# Editing a minibinder against glycine cleavage system H protein

The target was a bacterial glycine cleavage system H protein.

Target sequence: MNVPAELKYTKEHEWIRVEGEEAVVGITDYAQSQLGDIVFVECETVGDALEAGETFGTIEAVKTVSDLYLPVAGEVLEFNEELEGEPELVNKDPYGKGWIVKIKISDETELDGLLNADAYKAII

Starting binder sequence: SRERREALLRIKRRLLASMEKNLEKMIREVREAAERSEEEARRVRAEYEERFRRFMRLLELLEEEIRQ

Predicted starting complex, target first:
Amino acid sequence: MNVPAELKYTKEHEWIRVEGEEAVVGITDYAQSQLGDIVFVECETVGDALEAGETFGTIEAVKTVSDLYLPVAGEVLEFNEELEGEPELVNKDPYGKGWIVKIKISDETELDGLLNADAYKAII
Amino acid sequence: SRERREALLRIKRRLLASMEKNLEKMIREVREAAERSEEEARRVRAEYEERFRRFMRLLELLEEEIRQ
């Protein structure tokens, strides 16, 4: 199970990669393995400012539907439109091409409350 | 359960709608590519054909789950 050392994680299996004032968010390799084949990824929150833990979208697999929770407060800047035609990128490359949203971070202090890779490994 | 079956049927309907939209996209994009060359039209068509194979696989999995 791949858990990149440089990322931060939520208990809900989202990852976040900080890039200056912005960040990229997706779901972990563990999460995609538990969901199975992903059919749709939806995000109607582009342009919205959301709180930490607020739902920013949904991911639908053959066996289940799961909400996607924002790791830290931020404005949703962009949804990965490649997922409209190739949702399997989330299965195949969850930390790369399978990224889901980009956000502008509202409160960087919230990053301190997230799990580092070792802490995340301990809960999966 | 009835609730699980209903959820799966909703996903199937959305998958079928997505397949229809992608067919419309393919027709438009292949036509546009053909204005440039036959080689580009074939390449675009092949990319969509791969996408449709995945749609069909997902539909089969959904139908199997619905029958359970």
């Amino acid at each position: 199970m791949n858990v990149p050392a440089e990322l931060k994680y939520t208990k809900e299996h989202e990852w976040i990669r900080v890039e200056g004032e912005e960040a990229v968010v997706g779901i972990t390799d563990y999460a995609q393995s538990q969901l199975g084949d992903i059919v749709f990824v939806e995000c109607e929150t582009v342009g919205d400012a959301l709180e930490a833990g607020e739902t920013f979208g949904t991911i639908e697999a053959v066996k289940t539907v799961s909400d996607l929770y924002l790791p830290v407060a931020g404005e949703v800047l962009e949804f990965n439109e490649e997922l409209e035609g190739e949702p399997e990128l989330v299965n195949k490359d969850p930390y790369g091409k399978g990224w889901i949203v980009k956000i502008k971070i509202s409160d960087e202090t919230e990053l301190d409350g997230l799990l580092n890779a070792d802490a995340y490994k301990a809960i999966i | 359960s009835r609730e699980r079956r209903e959820a799966l049927l909703r996903i199937k309907r959305r998958l079928l709608a997505s397949m229809e939209k992608n067919l419309e996209k393919m027709i438009r994009e292949v036509r546009e590519a053909a204005e440039r060359s036959e080689e580009e039209a074939r390449r675009v068509r092949a990319e969509y054909e791969e996408r449709f194979r995945r749609f069909m696989r997902l539909l089969e999995l959904l139908e199997e789950e619905i029958r359970q």

All structures and binding changes described here were predicted by computation, not observed in an experiment.

Round 1. According to the structural model, L23F/E38L/R54N decreased binding relative to the starting design. The edits enlarged a hydrophobic side chain on the binder's first helix and removed charges from its second. Neither design could be placed reliably on the target, so no contacts explained the drop. The starting design remained the current lead.

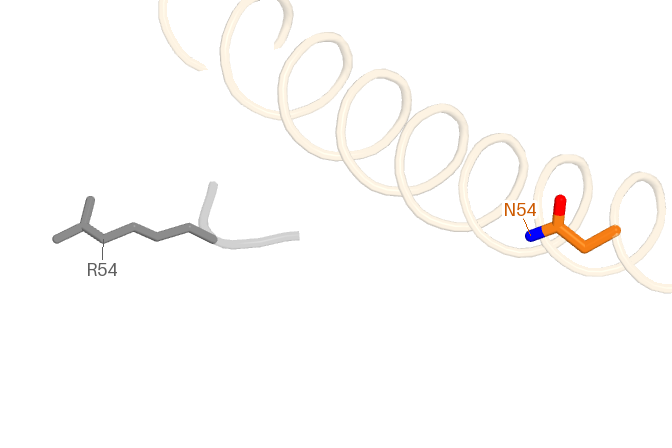
R54N, with the old side chain in gray and the new one in orange; target residues, blue in other close-ups, are too distant to appear. These views use one predicted model apiece and draw its polar contacts as dashes; the text follows the consensus of the predictions, so the two can differ.

Round 2. With R51P, the binder ended up binding worse in the prediction, and its position on the target stayed uncertain. Proline lacks the backbone hydrogen that a helix uses for hydrogen bonding, so it may have disrupted the second helix.

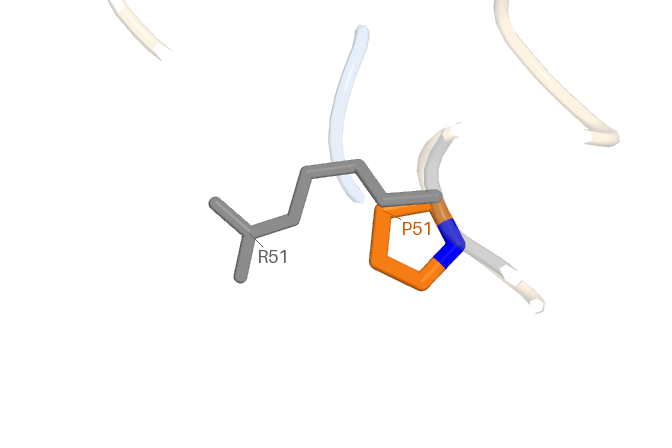
R51P, with no target residue near enough to draw.

Round 3. Predicted affinity for L61H/L62V/E65Q was lower than for the current lead. Near the end of the binder's second helix, one leucine became more polar, another became smaller and a glutamate lost its charge. With no dependable binding arrangement before or after, the cause remained open.

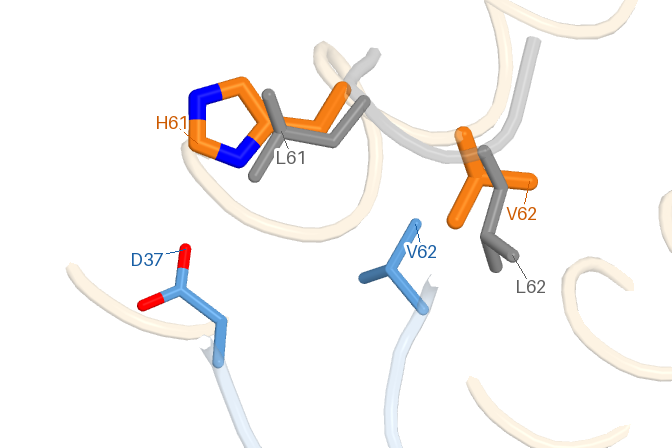
L61H and L62V, shown with target D37 and V62.

Round 4. Carrying S18H/R51N/R54N, the binder was predicted to attach more firmly. A well-defined interface now appeared. Binder H18 rested against target F40 and E84 and hydrogen-bonded to the E84 backbone. On the binder's second helix, N51 lay against target G85, while N54 met target E88 and formed a hydrogen bond with it. Compact polar side chains plausibly suited this stretch of acidic groups and accessible backbone, although no single edit could take the credit. All three were carried forward.

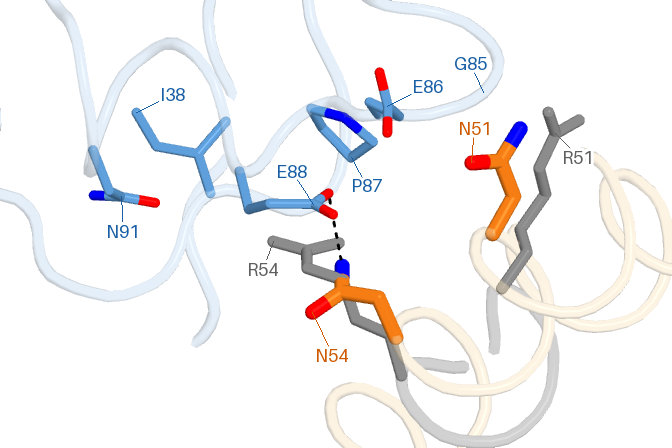
R54N and R51N, shown with target residues including G85, E86, P87 and E88.

Round 5. Once I27P was introduced, expected binding fell far below that of the current lead. Binder I27 had made no consistent contact with the target, yet the variant lost its defined placement. Proline probably distorted the first helix, suggesting that a residue away from the interface can still matter by supporting the fold.

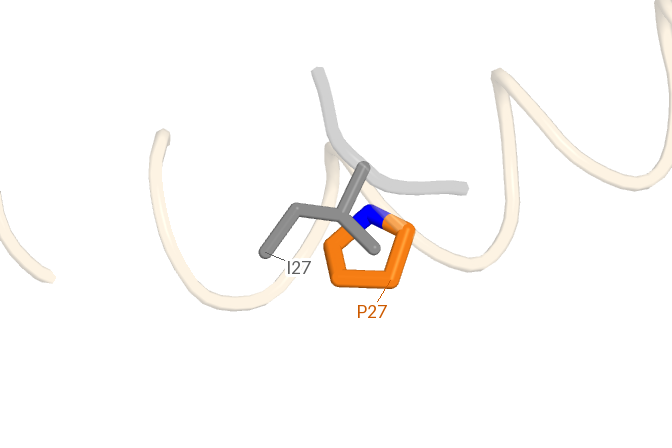
I27P, with no target residue within drawing range.

Round 6. According to the model, L58H sharply decreased binding. Binder L58, on the second helix, had rested against target V39, and with histidine there the complex became uncertain. A polar ring was probably a poor partner for the valine's purely hydrocarbon side chain.

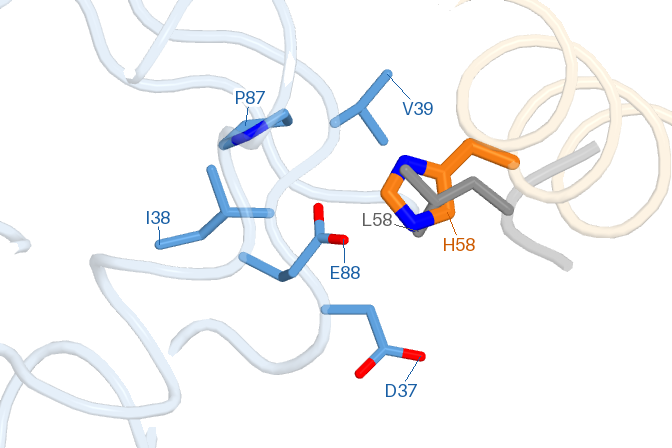
L58H, shown with target D37, I38, V39, P87 and E88.

Round 7. As for I11L, the binder ended up with far better predicted binding. On its first helix, I11 had only grazed target V39, F40, E60 and A61, whereas L11 settled against V39 and F40. The two side chains are the same size, but isoleucine branches next to the backbone and leucine one carbon farther out. That shape apparently fitted the hydrophobic patch more closely, and the edit joined the current lead.

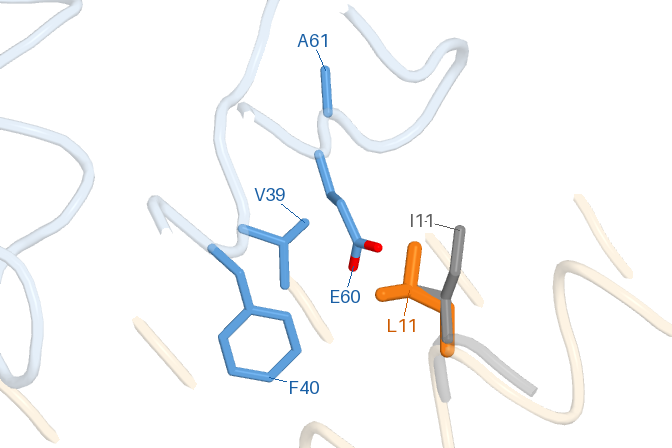
I11L, shown with target V39, F40, E60 and A61.

Round 8. Computed affinity for L15N was severely compromised. Binder L15, a helical turn beyond L11, had covered the same target residues, V39 and F40. With asparagine, the binder could no longer be positioned with confidence. A small polar amide likely offered too little hydrophobic surface for this patch.

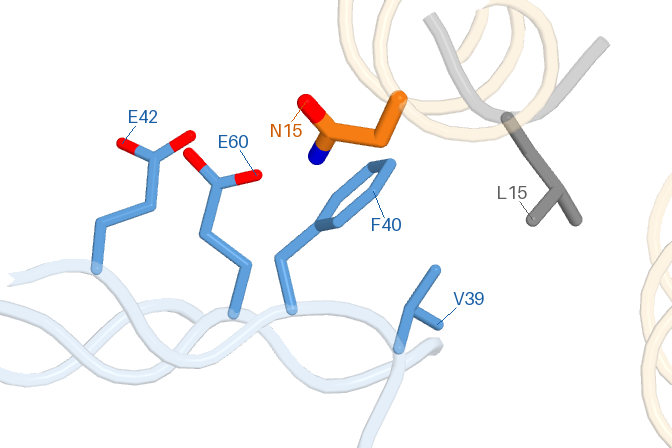
L15N, overlaid on the earlier design's pose, with target V39, F40, E42 and E60.

Round 9. Carrying N22Q, the binder was expected to hold the target more firmly. This first-helix residue only brushed target E84 and G85, both before and after, so the contacts did not explain the gain. Glutamine generally suits helices better than asparagine, which may have helped. The edit was kept.

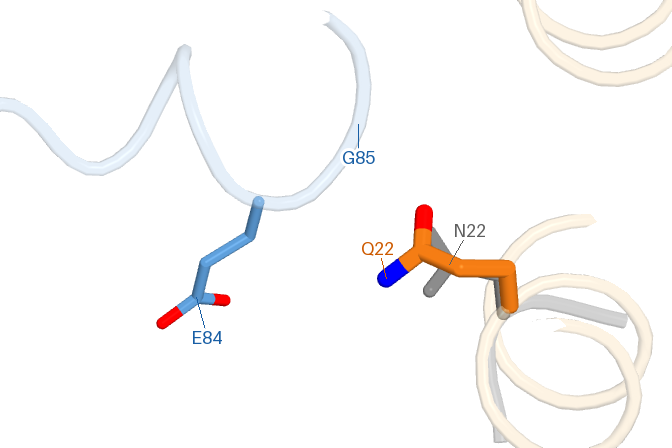
N22Q, shown with target E84 and G85.

Round 10. Once R4P/N51T/N54R was applied, predicted binding dropped far below that of the current lead. Binder R4's hydrogen bond to the target K63 backbone disappeared. Binder T51 still touched target G85 but lacked asparagine's backbone hydrogen bond there and its contact with target E86. Binder R54 formed salt bridges with target E86 and E88, while binder R57 lost its bridge to target D37. The new charge pairs apparently did not offset the losses, though the edits' separate effects were unresolved.

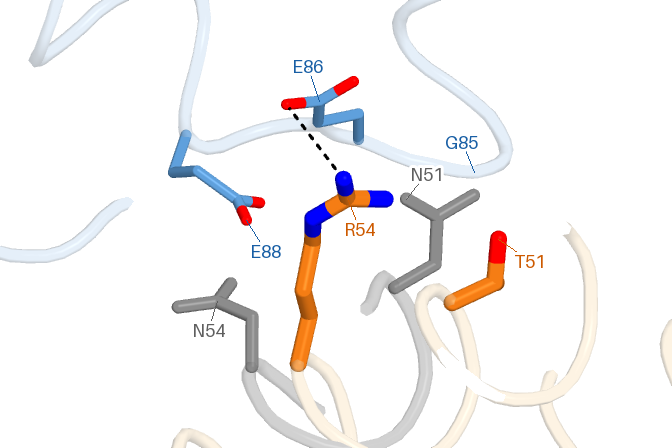
N54R and N51T, shown with target G85, E86 and E88.

Round 11. In the structural model, R4V/H18R/F55S decreased binding. Binder V4 lacked the hydrogen bond to target K63, and binder S55 gave up phenylalanine's packing against target G85 and P87. Binder R18 traded histidine's contacts with target F40 and E84 for a hydrogen bond to the target V39 backbone and contact with P87. Binder N51 also lost its packing. New salt bridges, from binder E50 to target K92 and binder E65 to target K63, seemed insufficient to compensate.

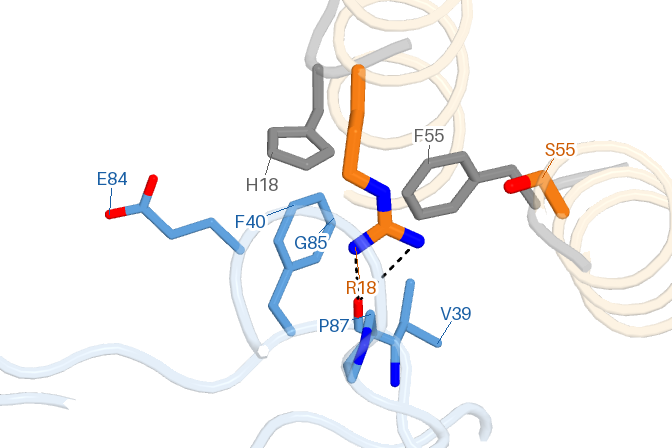
H18R and F55S, shown with target V39, F40, E84, G85 and P87.

Round 12. With R14E, the binder came out far worse in modelled binding. On its first helix, R14 had lain against target F40 and formed salt bridges with target E42 and E60. The variant had no reliable placement. Reversing the charge presumably turned attraction to those glutamates into repulsion.

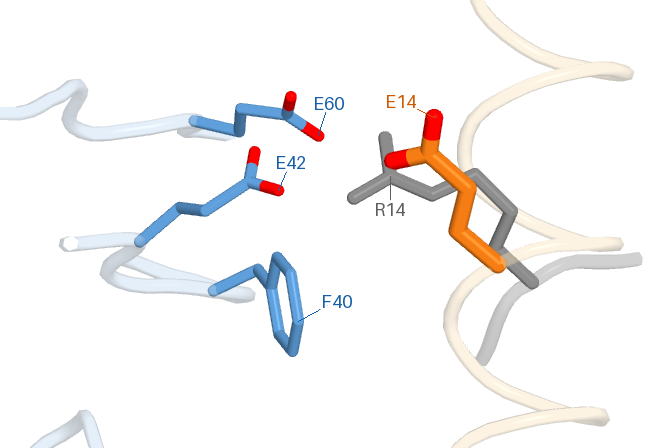
R14E, shown with target F40, E42 and E60.

Round 13. Predicted affinity for H18L was reduced. Leucine preserved the packing against target F40 and E84 but could not make histidine's hydrogen bond to the E84 backbone. Elsewhere, binder N51 stopped packing against target G85, and binder E65 gained a salt bridge to target K63. Since arginine in round 11 had also lacked the E84 bond, histidine's combination of a flat ring and a hydrogen-bonding group seemed useful here.

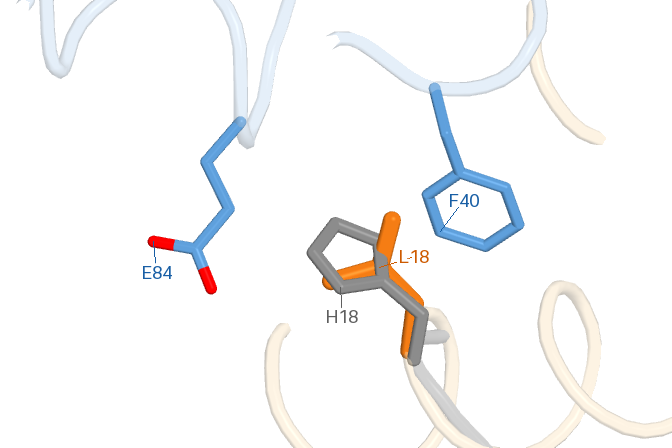
H18L, shown with target F40 and E84.

Round 14. Carrying L9E, the binder was predicted to attach about as firmly as before. Neither side chain at this first-helix position made a lasting target contact, which probably explained why such a large change in chemistry was tolerated. The edit was not adopted.

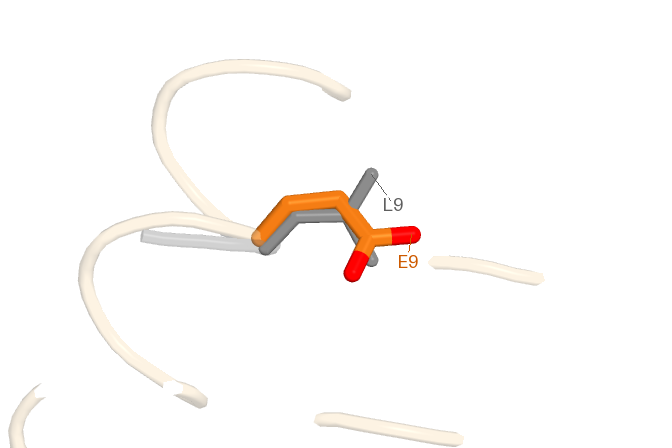
L9E, with no target residue close enough to show.

Round 15. With E24G/N51R/F55Q in place, binding was expected to stay roughly level with the current lead. Binder position 24 had no regular target contact in either form. Binder R51 still lay against target G85 and E86, without the backbone hydrogen bond, while binder Q55 only skimmed G85 and lost contact with target P87. The thinner contacts did not explain the even result, but it suggested some latitude at these positions. The current lead was unchanged.

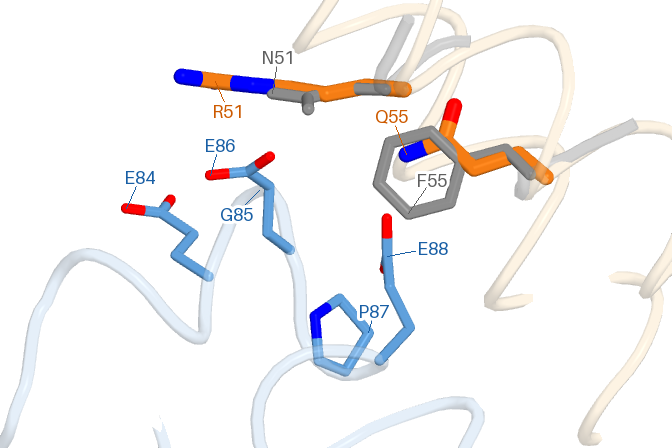
N51R and F55Q, shown with target E84, G85, E86, P87 and E88.

Round 16. According to the model, R14V greatly decreased binding. Valine still touched target F40, but the salt bridges to target E42 and E60 were gone, and binder L11 and N51 lost some contacts too. New polar interactions, including those from binder Q22 and K25 to target E84, did not make up the difference. Together with round 12, this suggested that binder position 14 needed a positive charge as well as packing.

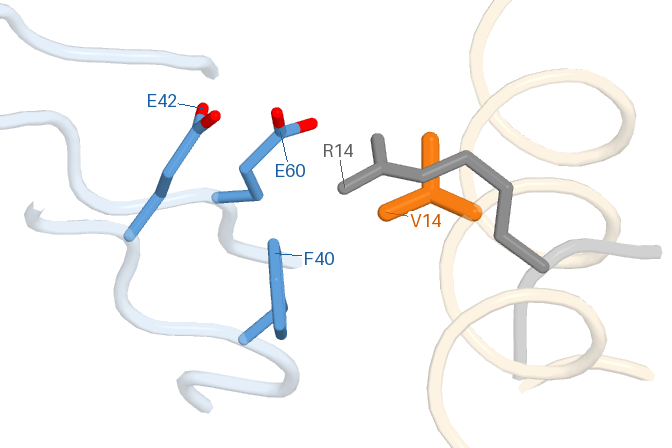
R14V, shown with target F40, E42 and E60.

Round 17. Modelled affinity for L11F was much poorer. Where binder L11 had fitted against target V39 and F40, phenylalanine left the complex without a trustworthy arrangement. Its rigid ring was probably too bulky for the space.

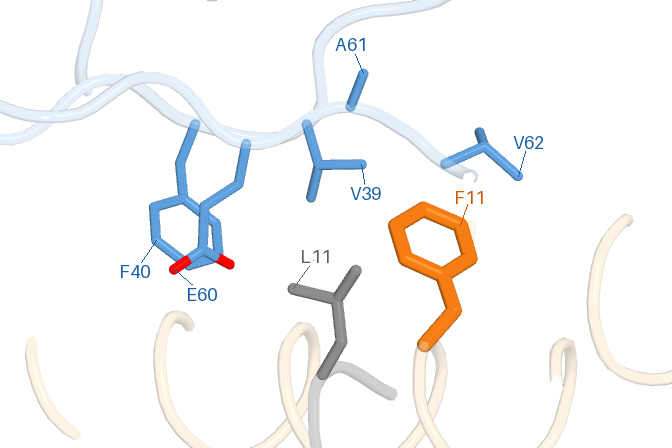
L11F, shown with target V39, F40, E60, A61 and V62.

Round 18. Carrying L11A, the binder was expected to attach far less firmly. Alanine scarcely reached target V39, E60 and A61 and no longer met F40. Binder L15 also lost contact with target V39, although new contacts appeared elsewhere, such as binder L8 against target V62. Alanine was likely too small. With isoleucine and phenylalanine also far behind leucine, the site appeared to select for both size and shape.

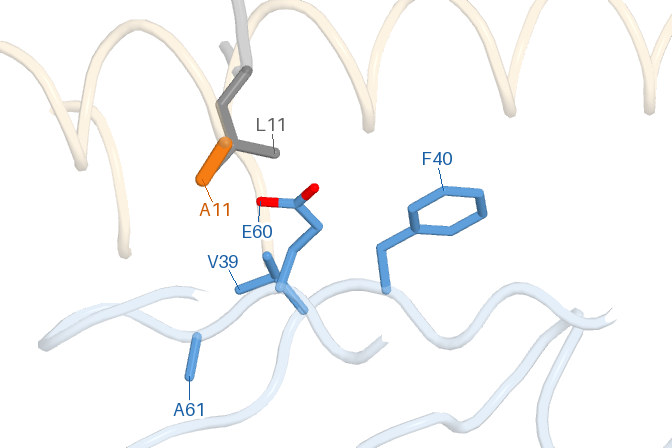
L11A, shown with target V39, F40, E60 and A61.

Round 19. Once L62Q was introduced, computed binding fell steeply relative to the current lead. Binder L62, on the second helix, had rested against target V62. Glutamine kept that contact and added hydrogen bonds to target E60 and the V62 backbone. However, binder L11 moved from target V39 and F40 to K63 and T64. The new bonds may have favored a shifted arrangement that sacrificed more valuable hydrophobic packing.

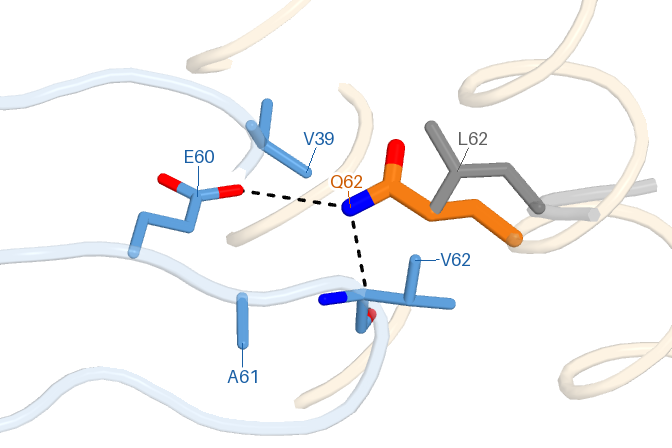
L62Q, shown with target V39, E60, A61 and V62.

The best design overall was the one reached in round 9, carrying I11L/S18H/N22Q/R51N/R54N. It was predicted to bind far better than the starting design, with a confidently modelled interface.

Final binder sequence: SRERREALLRLKRRLLAHMEKQLEKMIREVREAAERSEEEARRVRAEYEENFRNFMRLLELLEEEIRQ

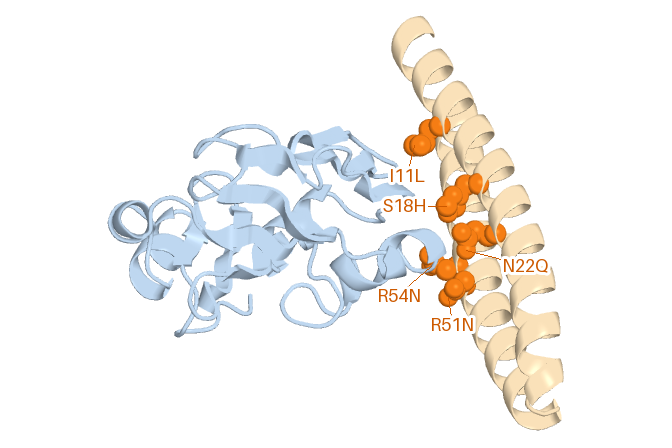
The whole final complex, with the target in pale blue, the binder in pale orange and the side chains that differ from the start as orange spheres.

The predictions favored a binder that covered target V39 and F40 with leucines. Binder L11 and L15 met both residues, and binder L58 added to the packing on V39. Nearby, binder L61 and L62 covered target V62. Beside this hydrophobic center, binder position 14 called for arginine, which could lie along target F40 and pair with E42 and E60.

Around the edge, the favored design used histidine at binder position 18 to reach the target E84 backbone, and glutamine at 22 for reasons the contacts left unclear. Binder N51, N54 and F55 covered target G85 through E88, with some apparent freedom at 51 and 55. Binder R4 bonded to the target K63 backbone and binder R57 paired with target D37, though neither was tested alone.

The predictions argued against prolines in the helices, polar replacements for the interface leucines, a different size or branching at binder position 11, and loss of the positive charge at 14. Extra hydrogen bonds or salt bridges did not improve predicted binding when the packing on target V39 and F40 was disturbed.